Substitutions in a minibinder against a nucleotide modification associated domain

The target is a bacterial nucleotide modification associated domain-containing protein.

Target sequence: MNRSNTDFHKAVLDSMHEIYIKKNADYGNSFEDQFREYGILSSIIRLDDKMKRLKQLSVNEAKVKDESIADTLLDLANYAVMTVMALEKHQKLE

Starting binder sequence: SPREELQQFYDALRDTHASLTAFVDDLAAAVDAEERAHPGDVPPAIRKQRKYVDLAREILALMRALLDEIKAILDQ

Predicted starting complex, target first:
């Protein structure tokens, strides 16, 4: 159902935003600093790290808190969005 | 160059999307099998794994939308 999928999509975006705000408050703008210093390579490394984390979590399901899988999925999505944001800022500055 | 960087990111995101798809497909198959084995009485752990599958599918849709946007820029 398109309407149901739209509501679910919004809920996922809200969860991503909550995590983004919390981590930004805890760690500052370290992503933007690393992107400014290393460019797109920093984003590629973060995506790879999160994917490796998911594979590791699936191997140890009995020993890992369930929220770790959801957090890792939402982190992965946030890094993709944050990279697009950084690329657009980079284009405007140049 | 900015175009080369965008292409590199597109390639990495496409590869990540494929890896997440494979991960989700494997998890979904396992969840499907467990649900069939316990009709009407799905264990709580399996119900939680279904929620992870649903979440990951939505993230894949988001990643696909981003890939499409980037591809459109690269094709200009």
């Amino acid at each position: 159902m398109n309407r149901s999928n739209t509501d679910f999509h919004k809920a996922v975006l809200d969860s991503m935003h909550e995590i983004y705000i919390k981590k930004n408050a805890d760690y500052g703008n370290s992503f933007e600093d690393q992107f400014r210093e290393y460019g797109i390579l920093s984003s590629i490394i973060r995506l790879d790290d999160k994917m490796k984390r998911l594979k590791q979590l699936s191997v140890n399901e009995a020993k890992v808190k369930d929220e770790s899988i959801a957090d890792t999925l939402l982190d992965l999505a946030n890094y993709a969005v944050m990279t697009v944001m950084a690329l657009e800022k980079h284009q405007k500055l140049e | 160059s900015p175009r080369e960087e965008l292409q590199q990111f597109y390639d990495a995101l496409r590869d990540t999307h494929a890896s997440l798809t494979a991960f989700v497909d494997d998890l979904a198959a396992a969840v499907d099998a467990e649900e069939r084995a316990h009709p009407g009485d799905v264990p709580p752990a399996i119900r939680k794994q279904r929620k992870y599958v649903d979440l990951a599918r939505e993230i894949l849709a988001l990643m696909r939308a981003l890939l499409d946007e980037i591809k459109a820029i690269l094709d200009q």

All structures and effects on binding here are a model's predictions, reasonable guesses rather than measurements.

Step 1. Problem: Would E5Y, in binder helix 1, be predicted to outcompete the parent sequence, meaning the best design so far? Solution: No, plausibly it would lose. An aromatic ring replaces an acid, but neither binder settles into a reliable position on the target, so contacts cannot explain the loss.

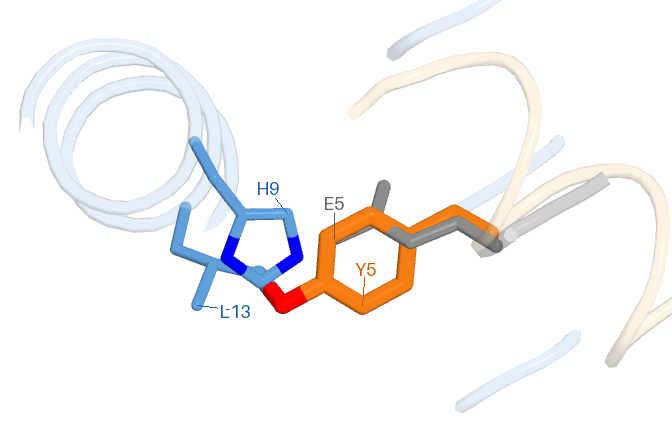
E5Y near target H9 and L13, with the old binder laid onto the new pose, the old side chain gray, the new one orange and target residues blue. Throughout, dashed lines are the polar contacts of just the one model drawn; the discussion ignores those that don't recur across predictions.

Step 2. Problem: Could Y52R, in binder helix 2, weaken the predicted interaction? Solution: Yes, it likely weakens it. Tyrosine gives way to a long, positively charged side chain. The binder's placement is uncertain with either, leaving the cause open.

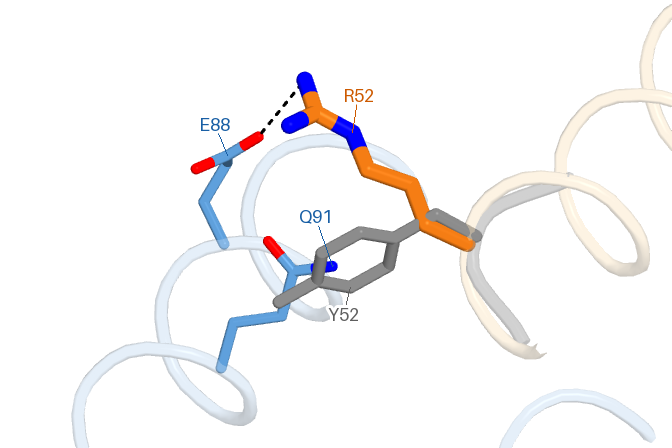
Y52R near target E88 and Q91, with the old binder laid onto the new pose.

Step 3. Problem: Judge I59Y, in binder helix 2: does predicted binding drop? Solution: Yes, it drops. Tyrosine is bulkier and more polar than isoleucine, but with no dependable binding mode before or after, no particular contact can be blamed.

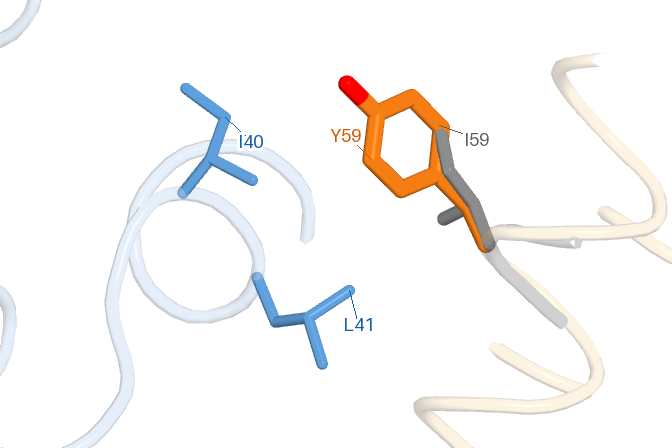
I59Y near target I40 and L41, with the old binder laid onto the new pose.

Step 4. Problem: With E58K in helix 2, would the binder be expected to hold the target more firmly? Solution: No, less firmly in the model. The charge is reversed, yet both versions dock too uncertainly to show why that hurts.

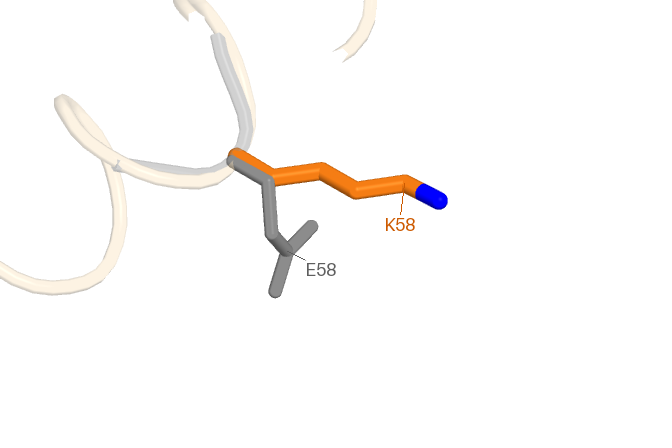
E58K, with the old binder laid onto the new pose and no target residue close enough to draw.

Step 5. Problem: Would Y52D, in binder helix 2, be predicted to outcompete the parent sequence? Solution: Yes, plausibly by a wide margin. The previously unsettled binder now docks confidently, with D52 against target I69. Since neither tyrosine nor arginine achieves this, a short side chain may fit better here, though one contact hardly explains so large a gain. Y52D is carried forward.

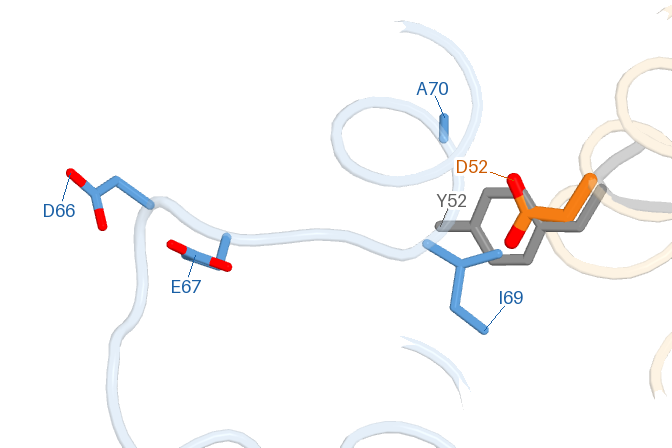
Y52D beside target D66, E67, I69 and A70.

Step 6. Problem: Could E5R, in binder helix 1, weaken the predicted interaction? Solution: Yes, it likely weakens it greatly. Binder E5 rests against target I40, whereas the arginine variant has no reliable placement. An acid near the start of a helix generally stabilizes it, and reversing the charge may forfeit that benefit.

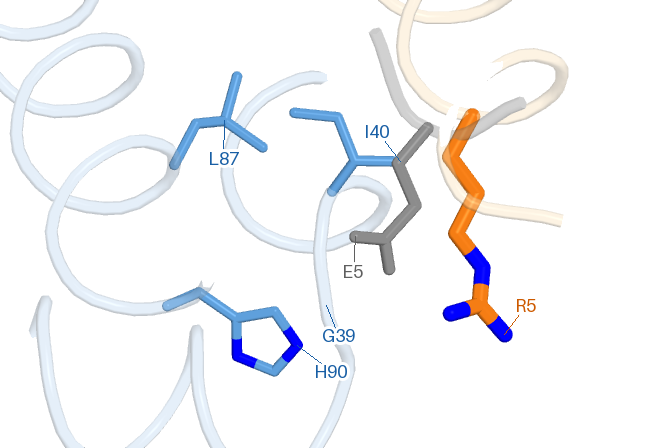
E5R laid onto the earlier design's pose, near target G39, I40, L87 and H90.

Step 7. Problem: Judge L62V, in binder helix 2: does predicted binding drop? Solution: Yes, it drops sharply. Binder L62 grazes target H9, L13, M16 and V81, while valine only brushes H9. Binder L20 also loses target M51. Leucine's longer reach and greater preference for helices may both matter, even though its contacts are light.

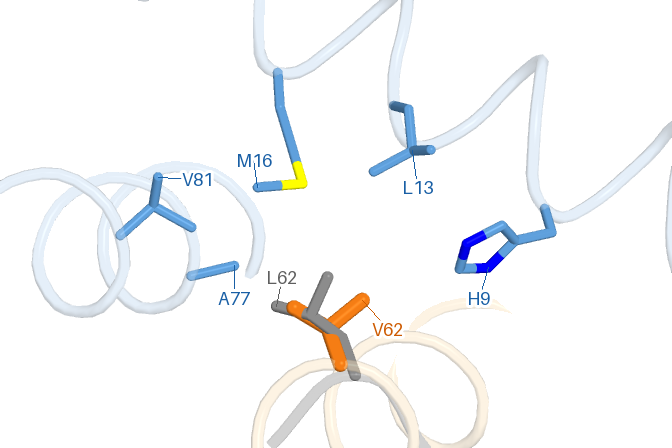
L62V among target H9, L13, M16, A77 and V81.

Step 8. Problem: With D54M in helix 2, would the binder be expected to hold the target more firmly? Solution: No, about as firmly as before in the model. Aspartate and methionine both lie against target F8, suggesting that this contact gains little from a more hydrophobic partner. The parent sequence keeps D54.

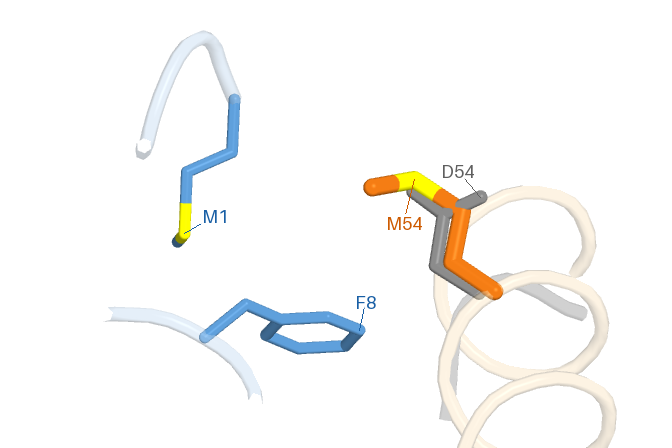
D54M beside target M1 and F8.

Step 9. Problem: Would L55E, in binder helix 2, be predicted to outcompete the parent sequence? Solution: No, plausibly it would lose heavily. Binder L55 nestles among target V12, A70, L73 and L74, and with glutamate the docking becomes uncertain. Burying a charge in this nonpolar patch is probably too costly.

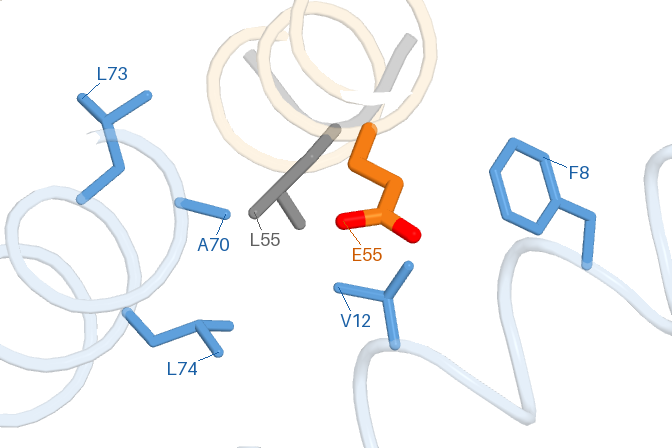
L55E among target F8, V12, A70, L73 and L74.

Step 10. Problem: Could I59W, in binder helix 2, weaken the predicted interaction? Solution: Yes, it likely weakens it severely. Binder I59 fits against target L73 and A77, but tryptophan leaves no trustworthy binding mode. Its double ring presumably lacks room against that target helix, consistent with the earlier loss for tyrosine.

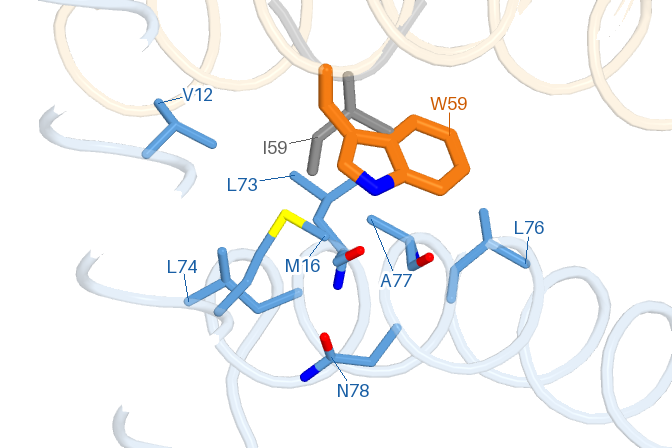
I59W laid onto the earlier design's pose, near target V12, M16, L73, L74, L76, A77 and N78.

Step 11. Problem: Judge E5F, in binder helix 1: does predicted binding drop? Solution: Yes, it drops steeply. Glutamate's contact with target I40 gives way to an unresolved placement. Phenylalanine might seem a natural partner for isoleucine, but like tyrosine and arginine it adds bulk and removes the negative charge, and either could be responsible.

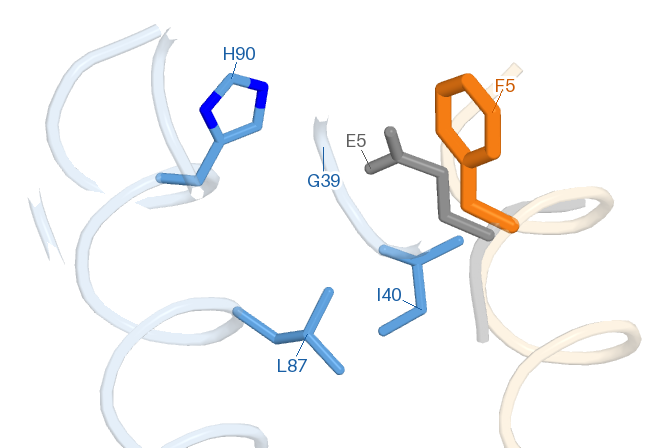
E5F laid onto the earlier design's pose, near target G39, I40, L87 and H90.

Step 12. Problem: With M63L in helix 2, would the binder be expected to hold the target more firmly? Solution: Yes, more firmly in the model. Methionine makes no consistent target contact, whereas leucine sits against target L76. The branched, less flexible side chain probably fills this nonpolar spot better, enough to outweigh binder F9 losing target L47. M63L joins Y52D in the parent sequence.

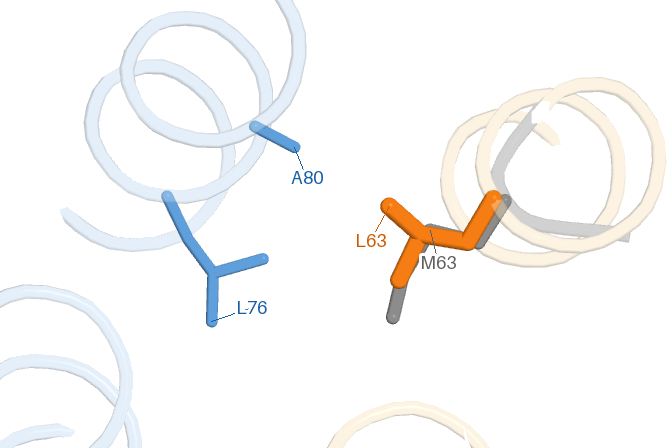
M63L beside target L76 and A80.

Step 13. Problem: Would E5Q, in binder helix 1, be predicted to outcompete the parent sequence? Solution: No, plausibly it would lose. In this parent sequence, E5 only skims target G39 and I40. Glutamine presses against I40 and hydrogen bonds to its backbone, so the contacts do not explain the loss. Because glutamine is about glutamate's size, the missing negative charge is the likeliest thread linking all four substitutions here.

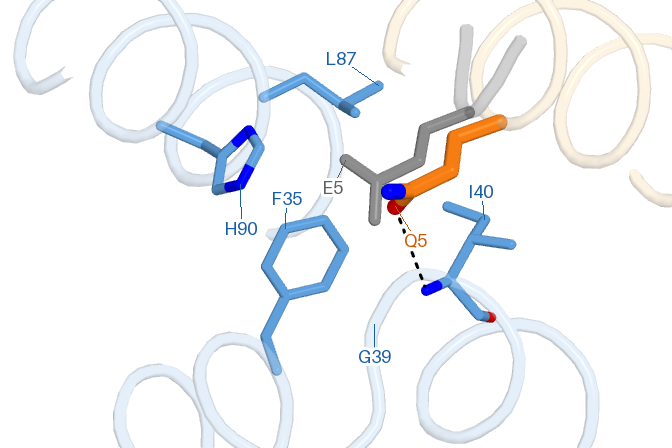
E5Q near target F35, G39, I40, L87 and H90.

Step 14. Problem: Could I73K, in binder helix 2, weaken the predicted interaction? Solution: Unlikely; it should strengthen it. Isoleucine has no lasting target contact, while lysine forms a salt bridge with target E88. Its length and positive charge apparently turn an idle position into a useful one. I73K is carried forward with Y52D and M63L.

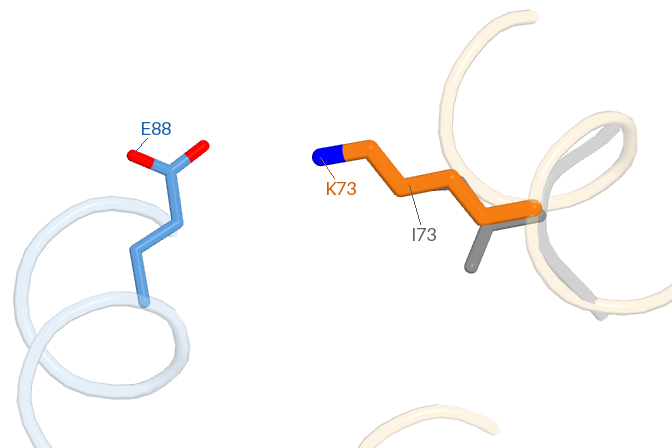
I73K beside target E88.

Step 15. Problem: Judge I59V, in binder helix 2: does predicted binding drop? Solution: No, it holds steady. Valine keeps isoleucine's contacts with target L73 and A77, although binder E58 stops packing against target H9. The site seems to tolerate a slightly smaller aliphatic residue better than a large ring. The parent sequence keeps I59.

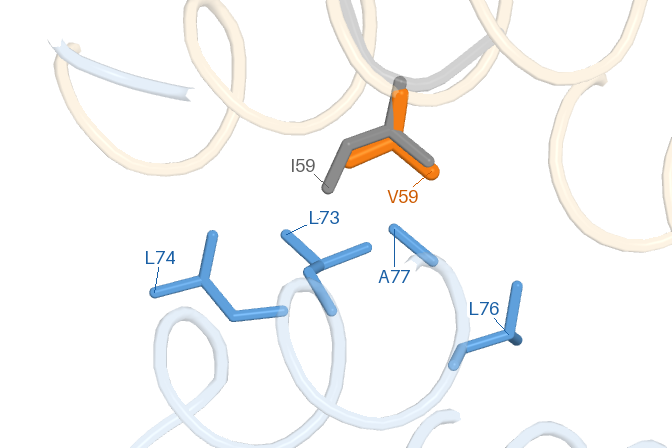
I59V beside target L73, L74, L76 and A77.

Step 16. Problem: With L20F in helix 1, would the binder be expected to hold the target more firmly? Solution: No, less firmly in the model. Leucine contacts target M51 and L73, while phenylalanine reaches target K50, L54, I69, T72, L73 and L76. Binder F9 also gains target S43, and binder L13 gains target L47 and A80. However, binder D52 loses target I69, and binder L55 loses target L73 and L74. The ring may wedge helix 2 away from contacts worth more than those it adds.

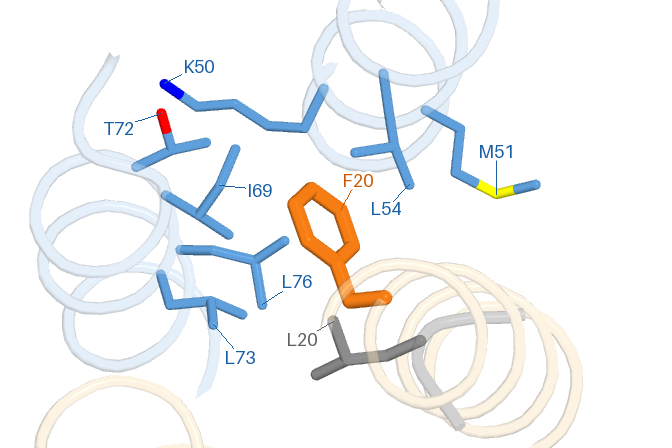
L20F among target K50, M51, L54, I69, T72, L73 and L76.

Step 17. Problem: Would L62H, in binder helix 2, be predicted to outcompete the parent sequence? Solution: No, plausibly it would lose. Binder L62 now lies against target M16. Histidine meets target V81 instead, and binder L63 loses target L76. A polar ring seems a poor match for this largely nonpolar surface and, like valine, may disturb packing elsewhere.

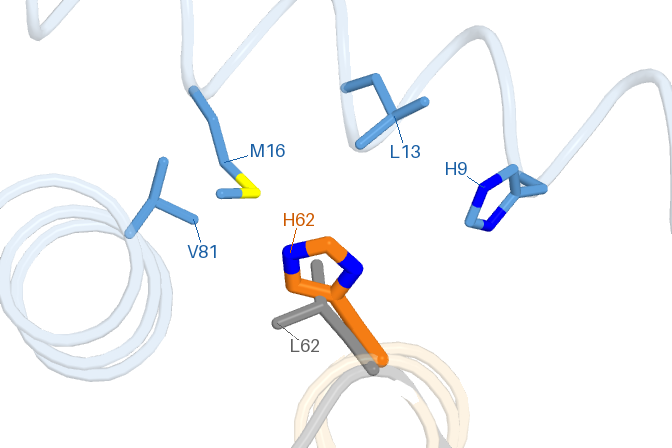
L62H among target H9, L13, M16 and V81.

The best design overall carries Y52D+M63L+I73K and is predicted to bind far better than the start, with a confidently modelled interface.

Final binder sequence: SPREELQQFYDALRDTHASLTAFVDDLAAAVDAEERAHPGDVPPAIRKQRKDVDLAREILALLRALLDEIKAKLDQ

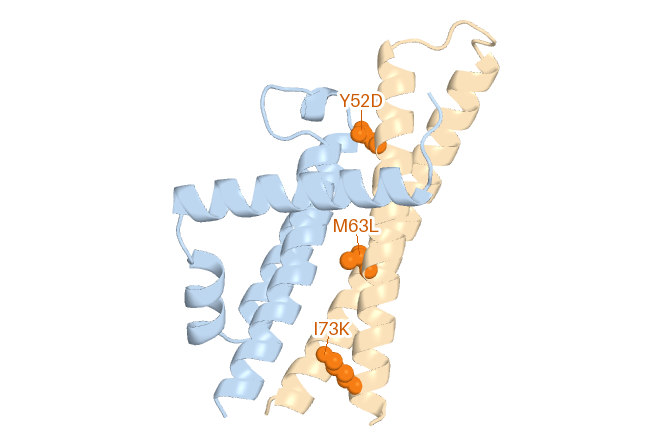
The whole final complex, with the target pale blue, the binder pale orange and side chains that differ from the start as orange spheres.

The predictions favor a binder that lays two helices along this target's hydrophobic helical face. On binder helix 2, they favor leucine at 55 against target V12, A70, L73 and L74, isoleucine or valine at 59 against target L73 and A77, and leucines at 62 and 63 against target M16 and L76. On helix 1, they favor leucine at 20 against target M51 and L73. Binder F9, T16, F23 and L66 extend the modelled packing, though none is tested by substitution.

Around this core, the predictions favor aspartate at binder position 52, lysine at 73 to pair with target E88, and glutamate at 5, while 54 accepts aspartate or methionine. They disfavor an acid at binder position 55, aromatic rings at 20 and 59, valine or histidine at 62, large residues at 52 and loss of the negative charge at 5. Extra contacts alone do not ensure better predicted binding, especially when they displace existing ones.